Biochemist: Which surface of the target does the antibody cover, and what are the starting sequences?

Structural biologist: It covers two helices and the tail of the protein activator of interferon induced protein kinase EIF2AK2. All structures and outcomes here are computed, with no experimental check.

Biochemist: So the target is MQSTPFSGFCSLGKMITAKPGKTPIQVLHEYGMKTKNIPVYECERSDVQIHVPTFTFRVTVGDITCTGEGTSKKLAKHRAAEAAIHILKANASI

And the starting Fv is VH: QVQLVQSGAEVRKPGASVKVSCKASGDPISVFAVSWVRQAPGQGLEWMGGIFAFFDEINYAQAFQGRVTITANESTSTAYMELSSLRSEDTAIYYCARVDQPTVSLAYWGAGTLVTVSS VL: DIQMTQSPSTLSASIGDRVTITCRASEGIDKYFAWYQQKPGKAPKLLIYKASNLASGAPSRFSGSGSGTDFTLTISSLQPDDFATYYCQQKYGEKLTFGGGTKLEIK

Predicted complex (target, then binder):
């Protein structure tokens, strides 16, 4: 499990529990493989002139589009995958 | 192409159990949430519980906690609902239904399985 | 679990009438709110999703509105095909709750 909740940025309500031993990016990829909707990640522009650089990534998986932000591209991509998994579980858990 | 095919009608005596199946075509059963909803004769819809097998999530309505077991078999793309300790009040049509991601609602329904509980 | 109060339980109306059906949730919710139409001997059919969006294939005379705890289904001009039972449904967390239903009958 490569997900690290830094700076107390853990889920405030429901923890997104992906799968044991897998990162959110790996989980989302496996889901995409099973649905034939491979996740597509795009780096969006961020203002790097302010106090701390901020990167924004957007992930698209089928009909779902989510973003994540972080102080590195890796962290932003990770958070975008977490957001997509959260939406998948929330939208489909009925 | 999305279809949910349910098993046939069942007759049981009080105290027995029944297990209803719901086979999915198209996407594998594990990649979408499947809900079980029943309807007694002349009555409304009652959500019993649901499963999202890819994430190992299973949820039950409070009224059925302890009597219902919902499972899925990915290799056969089939979900199951088992209701135990049957009473005559459990006579109903049992539906499976799946969520559609764009609508976040039960967009696809099986045709229903009649379960009759009588002595 | 959240309770849904759907009213009226039975509604008599004539072709061409404007019809309104309401649901009230016991707790405030997001717009994960849906309406279903059911005809005798058939499975329910999704009609409105996310409180106000018309499902694919549903006639434009159907509309939904509301937020928080109060939700409304409106049929602007009733047609013969609309005589059915209607159910509201909401999602709160990982659980679902249906309203008690409204049987719409010909007057």
């Amino acid at each position: 499990m490569q997900s690290t909740p830094f700076s107390g940025f853990c889920s405030l309500g429901k923890m997104i529990t992906a799968k044991p031993g897998k990162t959110p990016i790996q989980v989302l990829h496996e889901y995409g493989m099973k649905t034939k909707n491979i996740p597509v990640y795009e780096c969006e522009r961020s203002d790097v002139q302010i106090h701390v650089p901020t990167f924004t990534f957007r992930v698209t998986v089928g009909d779902i589009t989510c973003t994540g932000e972080g102080t590195s591209k890796k962290l932003a991509k990770h958070r975008a995958a977490e957001a997509a998994i959260h939406i998948l579980k929330a939208n489909a858990s009925i | 192409q999305v279809q949910l095919v349910q098993s046939g009608a069942e007759v049981r005596k009080p105290g027995a159990s029944v297990k209803v199946s719901c086979k999915a075509s198209g996407d594998p059963i594990s990649v979408f949430a499947v809900s079980w909803v029943r309807q007694a004769p002349g009555q409304g819809l009652e959500w019993m519980g649901g499963i999202f097998a890819f994430f190992d999530e299973i949820n039950y309505a409070q009224a059925f906690q302890g009597r219902v077991t919902i499972t899925a078999n990915e290799s056969t793309s089939t979900a199951y609902m088992e209701l135990s300790s049957l009473r005559s009040e459990d006579t109903a049509i049992y539906y499976c239904a799946r969520v559609d991601q764009p609508t976040v609602s039960l967009a696809y329904w099986g045709a229903g399985t009649l379960v009759t509980v009588s002595s | 679990d959240i309770q849904m109060t759907q009213s009226p339980s039975t509604l008599s109306a004539s072709i061409g009438d404007r019809v309104t059906i309401t649901c009230r949730a016991s707790e405030g919710i997001d717009k994960y709110f849906a309406w279903y139409q059911q005809k005798p001997g058939k499975a329910p059919k999704l009609l409105i999703y996310k409180a106000s969006n018309l499902a694919s294939g549903a006639p434009s005379r159907f509309s939904g509105s509301g937020s928080g705890t109060d939700f409304t289904l409106t049929i602007s001009s009733l047609q013969p095909d609309d005589f059915a039972t209607y159910y509201c449904q909401q999602k709160y967390g990982e659980k679902l709750t249906f309203g008690g239903g409204t049987k719409l009958e010909i007057k």

I number each chain sequentially, using H: and L: for the antibody and no prefix for the target. What touches what?

Structural biologist: H:F52, H:F54 and H:F55 in CDR-H2 lie against the helices, around Y31 and L88. H:E57 and H:E74 form salt bridges with K89 and K34. The tail, ending at I94, sits between the heavy and light chains.

Biochemist: Do H:A33T, H:E57V and L:Y32F raise, lower or preserve binding?

Structural biologist: They roughly preserve it, by prediction. In CDR-H1, H:T33 gives up contact with S93 but hydrogen bonds to the A92 backbone. H:V57 loses the K89 salt bridge, and L:F32 loses a faint contact with N91. Gains and losses may cancel. The start remains the reference, the design each round builds on and is compared with.

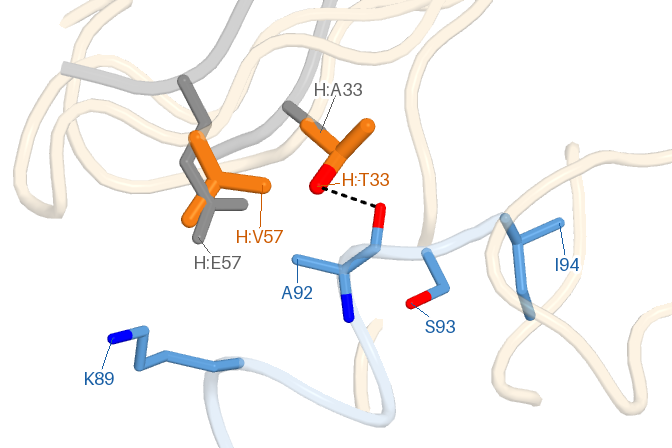
H:A33T and H:E57V near K89, A92, S93 and I94, with old side chains gray, new ones orange and target residues blue. Here and below, any dashes link polar atoms that lie close in one sampled model; the text goes by what most predictions agree on, which may be fewer bonds.

Biochemist: Which way does affinity move with H:S35N, H:F54V and H:F55E?

Structural biologist: Steeply downward, in the prediction. H:S35 bonds to the I94 backbone, H:F54 lies across Y31 and its neighbors, and H:F55 covers I85, L88 and K89. The variant cannot be placed reliably, plausibly because two rings are gone and a charge faces hydrophobic residues.

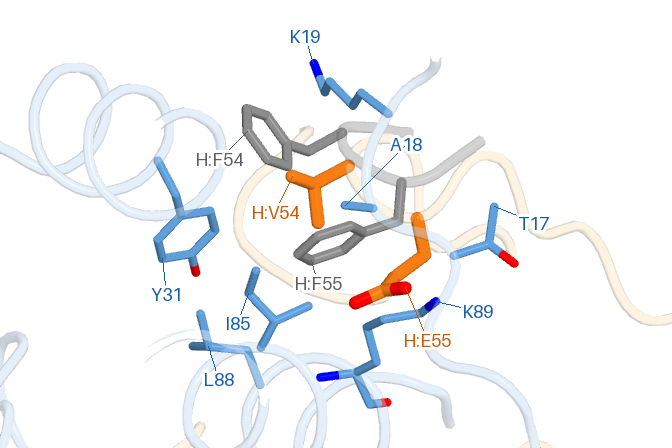
H:F55E and H:F54V, laid onto the earlier pose, near K19, Y31, I85, L88 and K89.

Biochemist: Good or bad for binding: H:A33I with H:F55W?

Structural biologist: Predicted to be bad. H:I33 extends to I94, while H:W55 trades L88 for V27, and H:Q101 loses its hydrogen bond to N91. The added bulk may disturb the fit.

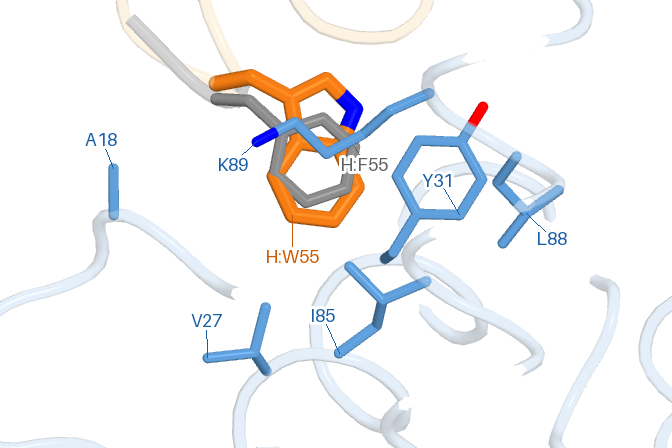
H:F55W near V27, Y31, I85, L88 and K89.

Biochemist: How would binding shift with H:P102R and L:L96V?

Structural biologist: It is expected to strengthen, and this becomes the reference. In CDR-H3, the proline only grazes D63, whereas arginine rests against it, a sensible partner for an acid. The smaller L:V96 in CDR-L3 still touches I94, which now also meets H:W47, and H:F55 gains Y31. Either edit could be responsible.

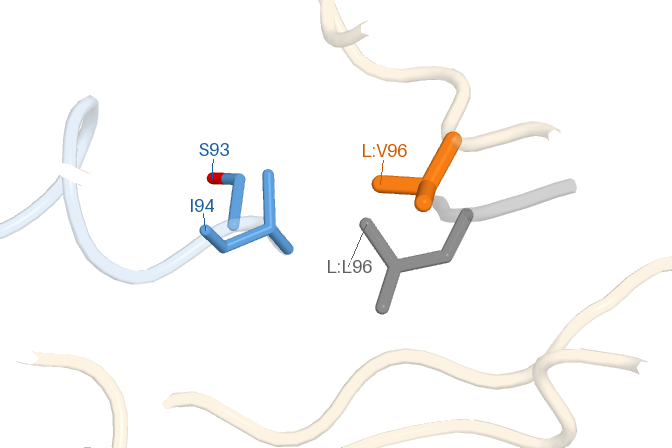
L:L96V beside S93 and I94.

Biochemist: Do H:S105A and L:K31W raise, lower or preserve binding?

Structural biologist: They raise predicted binding, and both carry forward. In CDR-L1, tryptophan lays its broad ring against T4 and F6, where lysine has no lasting contact. H:A105 just brushes I94, as serine does, and L:Q89 gains a hydrogen bond to the I94 backbone.

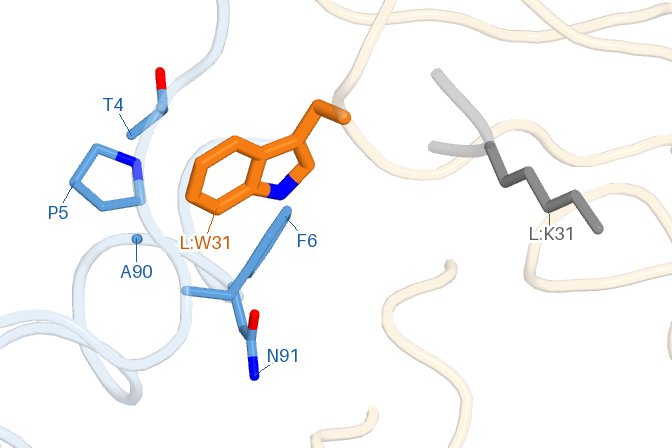
L:K31W near T4, P5 and F6, with the old binder laid onto the new pose.

Biochemist: Where does affinity go with H:Q101L and L:D30E?

Structural biologist: The computed direction is downward. The amide of H:Q101 bonds to N91 and the L88 backbone. Leucine touches N91 and A92 but can make neither bond, a likely cost. L:E30 loses faint contacts with Q2 and T4, and the H:E74 salt bridge goes too.

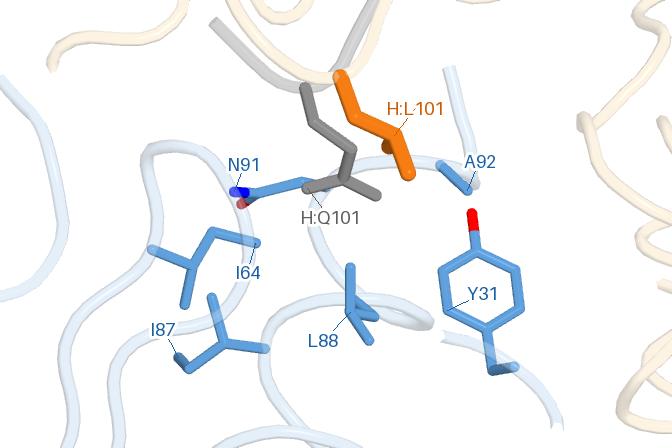
H:Q101L among I64, L88, N91 and A92.

Biochemist: Are H:N59L and L:W31T good or bad for binding?

Structural biologist: Very bad, as modelled. H:L59 reaches I94, where asparagine only skims S93, but L:T31 lets go of T4 and F6. The antibody repositions, and both H:S35 and H:W47 lose hydrogen bonds to the I94 backbone, suggesting a poorly seated tail.

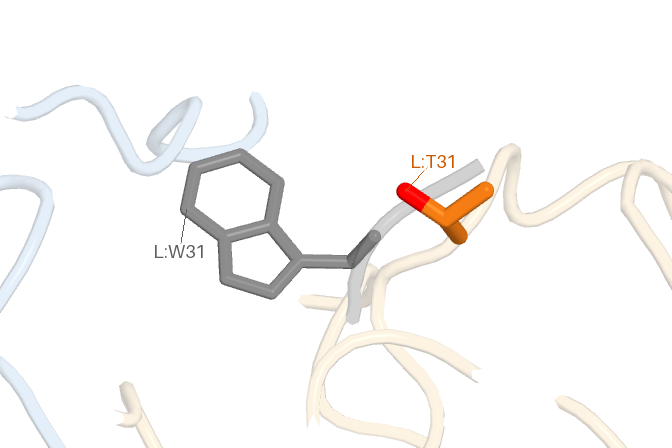
L:W31T, with the old binder laid onto the new pose and no target residue close enough to draw.

Biochemist: What would H:F55H and L:Y32M do to binding?

Structural biologist: It would likely weaken greatly, and no dependable complex emerges. In the reference, H:F55 covers Y31, I85, L88 and K89, and L:Y32 touches F6. A smaller, polar histidine probably suits that largely hydrophobic patch poorly, though the lost tyrosine may also matter.

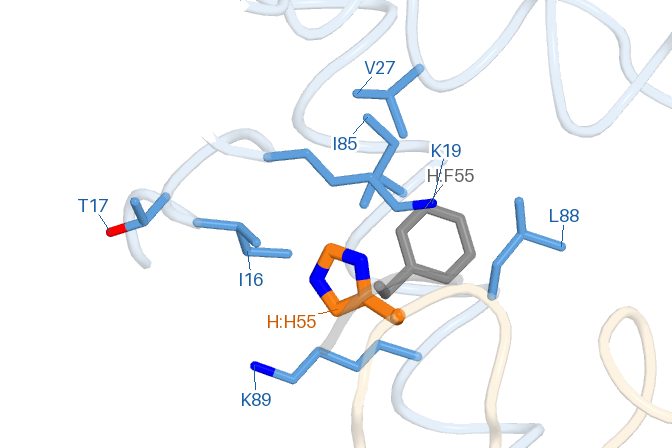
H:F55H near V27, I85, L88 and K89.

Biochemist: Is binding raised, lowered or preserved by H:A33M with L:D30T?

Structural biologist: Sharply lowered, the prediction says. Methionine spreads from A92 to S93 and I94, while L:T30 loses its marginal contacts. The H:W47 bond to I94 and the H:R102 contact with D63 disappear. As with isoleucine, I suspect a large residue at H:33 crowds the tail.

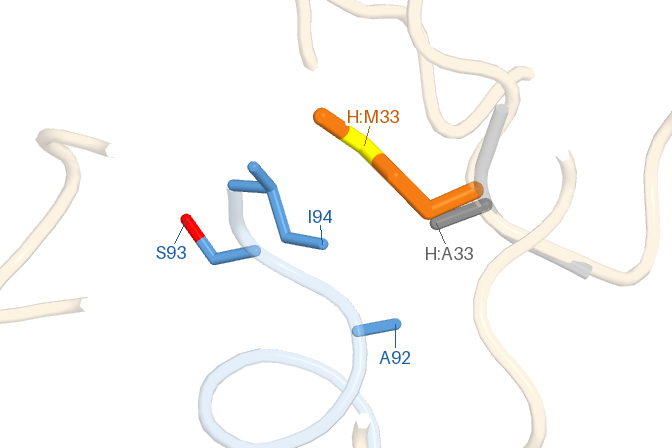
H:A33M against A92, S93 and I94.

Biochemist: Which direction does affinity take with H:I58P, H:Q101A and H:V104L?

Structural biologist: Far downward, by computation. Alanine forfeits the glutamine's bonds to L88 and N91, while H:L104 keeps valine's contact with N91. H:58 touches the target in neither form, but proline could distort CDR-H2, where H:F52 loses L88 and H:F55 loses Y31.

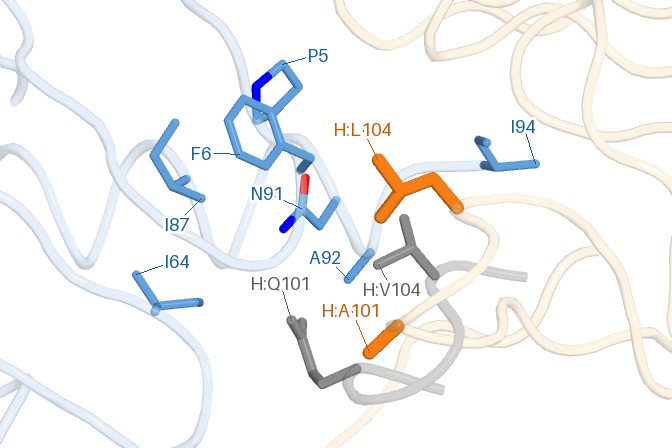
H:Q101A and H:V104L near I64, I87, N91 and A92.

Biochemist: Good or bad: H:V104P and L:W31K?

Structural biologist: Bad for predicted binding. Proline makes only glancing contact with A90 and N91, where valine sits against N91, and lysine gives up T4 and F6. The complex rearranges and loses the H:W47 bond to I94.

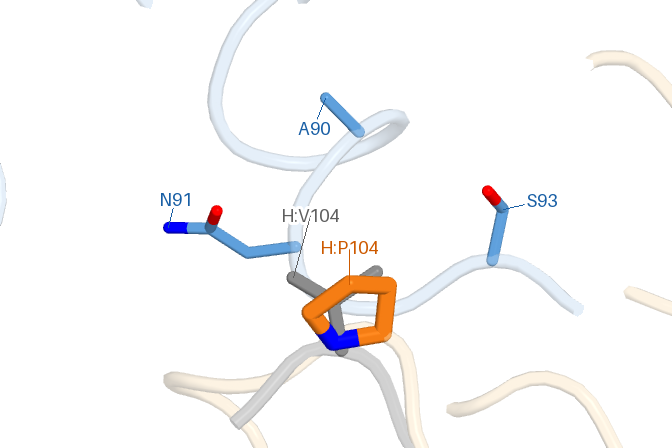
H:V104P near A90, N91 and S93, with the old binder laid onto the new pose.

Biochemist: How would binding respond to H:D56G and L:W31Y?

Structural biologist: It is expected to change little, so the reference stays. H:56 makes no lasting contact either way. L:Y31 also loses T4 and F6, so those contacts alone cannot explain the threonine and lysine rounds. An aromatic residue may help here in a way the contacts don't show.

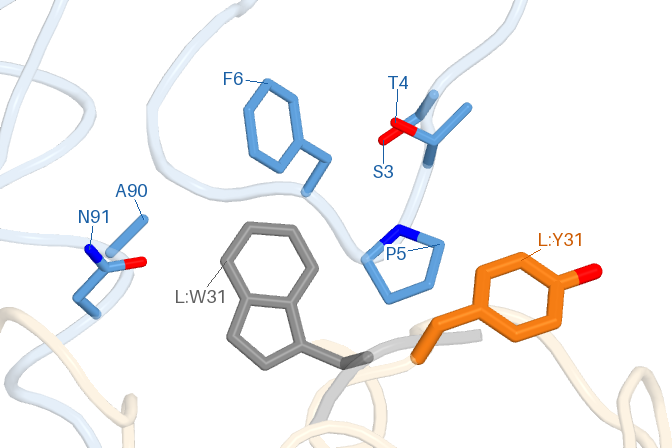
L:W31Y near T4, P5 and F6.

Biochemist: Do H:F54E, H:F55G and L:G93K raise, lower or preserve binding?

Structural biologist: They lower predicted binding severely, leaving no trustworthy pose. L:G93 has no regular target contact, but the phenylalanines cover both helices. Glycine removes one side chain entirely, and glutamate replaces the other ring near acidic E30. Those are the likelier causes.

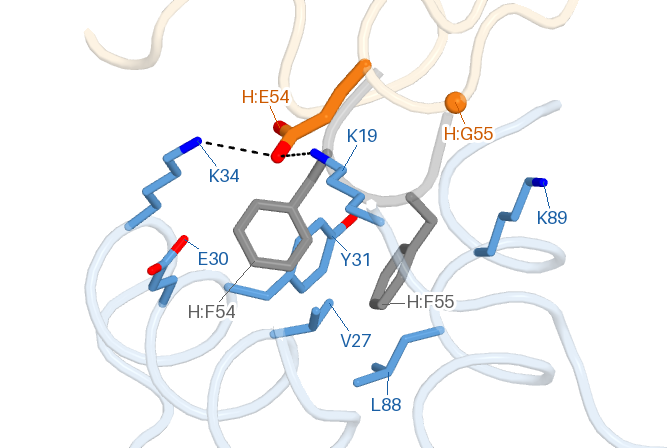
H:F54E and H:F55G near K19, E30, Y31, K34 and L88.

Biochemist: Which way does affinity move with H:F52W and L:Y32H?

Structural biologist: Strongly downward, in the model. Tryptophan keeps Y31, L88 and A92 and adds K89 and S93, while L:H32 loses F6. The antibody shifts, breaking bonds from H:W47 to I94 and H:Q101 to L88. The larger ring may wedge the partners out of register.

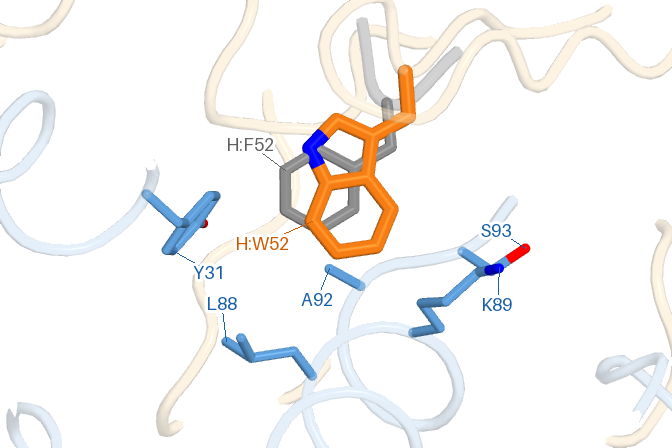
H:F52W among Y31, L88, K89, A92 and S93.

Biochemist: Are H:S35T, H:G50F and L:K91R good or bad for binding?

Structural biologist: Good, by prediction, and they form the new reference. In CDR-H2, H:F50 meets A92 and S93, apparently filling space that glycine leaves empty. H:T35 swaps serine's hydrogen bond for nonpolar contact with I94. L:R91 in CDR-L3 keeps lysine's bonds to the A90 and S93 backbones. The gain belongs to the set, and comes despite H:D100 approaching the like-charged D63.

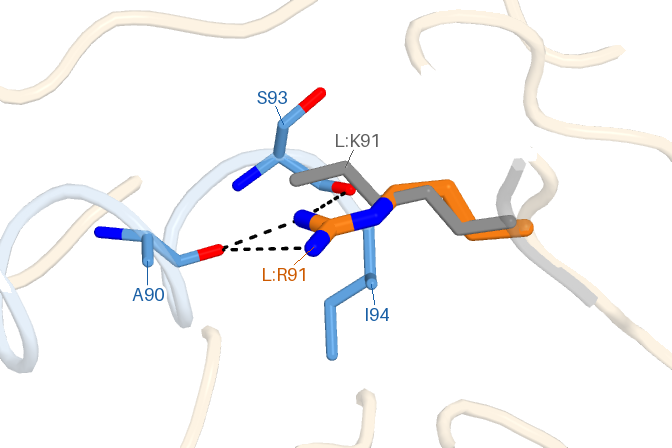
L:K91R beside A90, S93 and I94.

Biochemist: How would binding shift with H:F50G and H:R102K?

Structural biologist: It would probably weaken a great deal. Glycine abandons A92 and S93, and lysine keeps the charge but scarcely reaches D63. The pose changes, and although H:T35 gains a bond to I94, H:W47 and L:Y32 lose hold of it. That fits a useful role for H:F50 without isolating it.

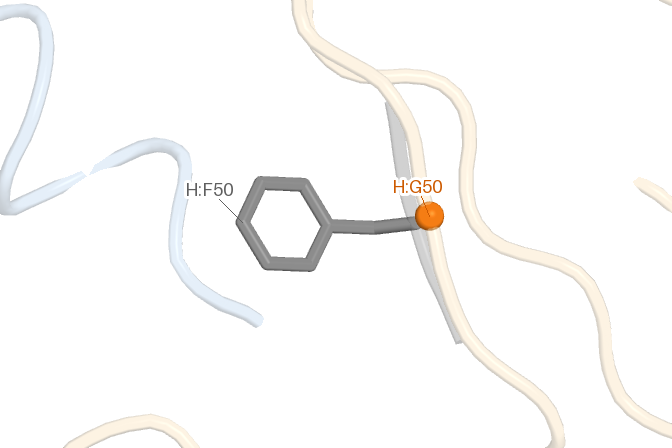
H:F50G, with the old binder laid onto the new pose and no target residue close enough to draw.

Biochemist: Do H:T35I and H:R102W raise, lower or preserve binding?

Structural biologist: They more or less preserve predicted binding, and the reference stands. H:I35 still touches I94. Tryptophan spreads beyond D63 to residues including Y31, I64 and L88, but H:W47 no longer presses on I94, nor H:V99 on A92. Wider coverage here may be offset at the tail.

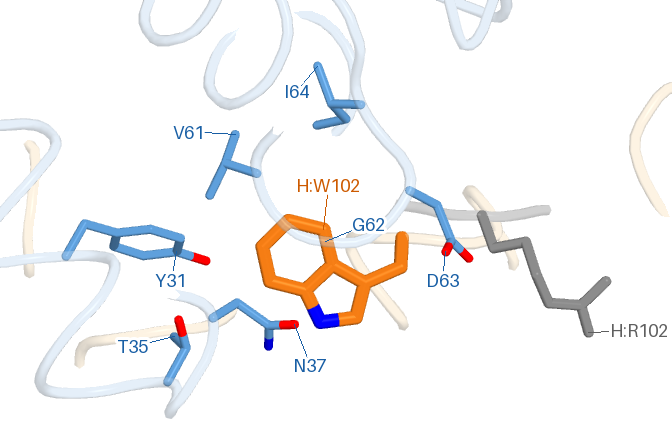
H:R102W near Y31, T35, N37, D63 and I64.

Biochemist: Where does affinity go with H:Q101H, H:L106Q and L:R91G?

Structural biologist: A long way down, as computed. Histidine bonds to D63 instead of L88 and N91, H:Q106 loses leucine's contact with I94, and glycine removes arginine's bonds to A90 and S93. With several supports gone, the antibody moves, and H:T35 and H:W47 release I94.

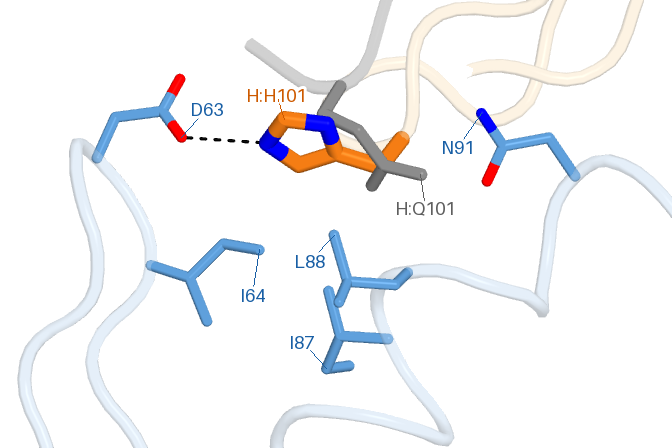
H:Q101H near D63, I64, L88 and N91.

Biochemist: Which design comes out best overall?

Structural biologist: The one carrying H:S35T, H:G50F, H:P102R, H:S105A, L:K31W, L:K91R and L:L96V. It is predicted to bind far better than the start, with a confidently modelled interface.

Its sequence is VH: QVQLVQSGAEVRKPGASVKVSCKASGDPISVFAVTWVRQAPGQGLEWMGFIFAFFDEINYAQAFQGRVTITANESTSTAYMELSSLRSEDTAIYYCARVDQRTVALAYWGAGTLVTVSS VL: DIQMTQSPSTLSASIGDRVTITCRASEGIDWYFAWYQQKPGKAPKLLIYKASNLASGAPSRFSGSGSGTDFTLTISSLQPDDFATYYCQQRYGEKVTFGGGTKLEIK

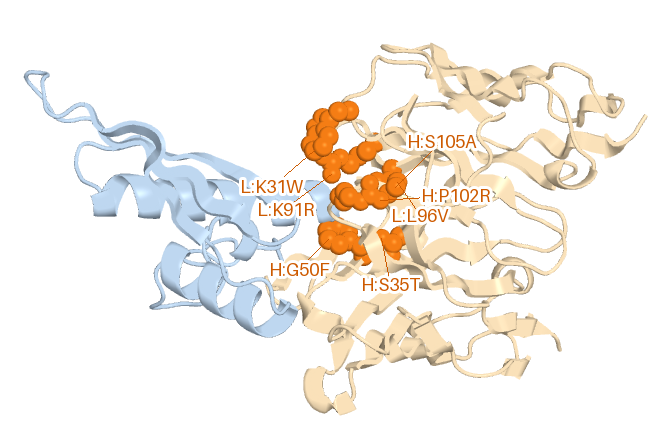
The whole final complex, with the target pale blue, the binder pale orange and side chains that differ from the start as orange spheres.

Biochemist: So what does this target want from a binder?

Structural biologist: Every round combines edits, so single-position preferences are inferences. On the helices, the predictions favor phenylalanines at H:52, H:54 and H:55, and glutamine at H:101 to bond with L88 and N91.

At the tail, they favor enclosing I94 with H:T35, H:W47, H:V99, H:L106 and L:V96, with H:F50 against A92 and S93. The tail's backbone takes hydrogen bonds from H:W47, L:Q89 and a long basic residue at L:91. Arginine or tryptophan suits H:102, and an aromatic residue suits L:31, although it makes no clear contact in the final complex.

They argue against bulk at H:33, replacing the glutamine at H:101, and shrinking, enlarging or adding polarity to the three helix-facing rings. Extra contacts tend not to pay when they loosen the hold on I94.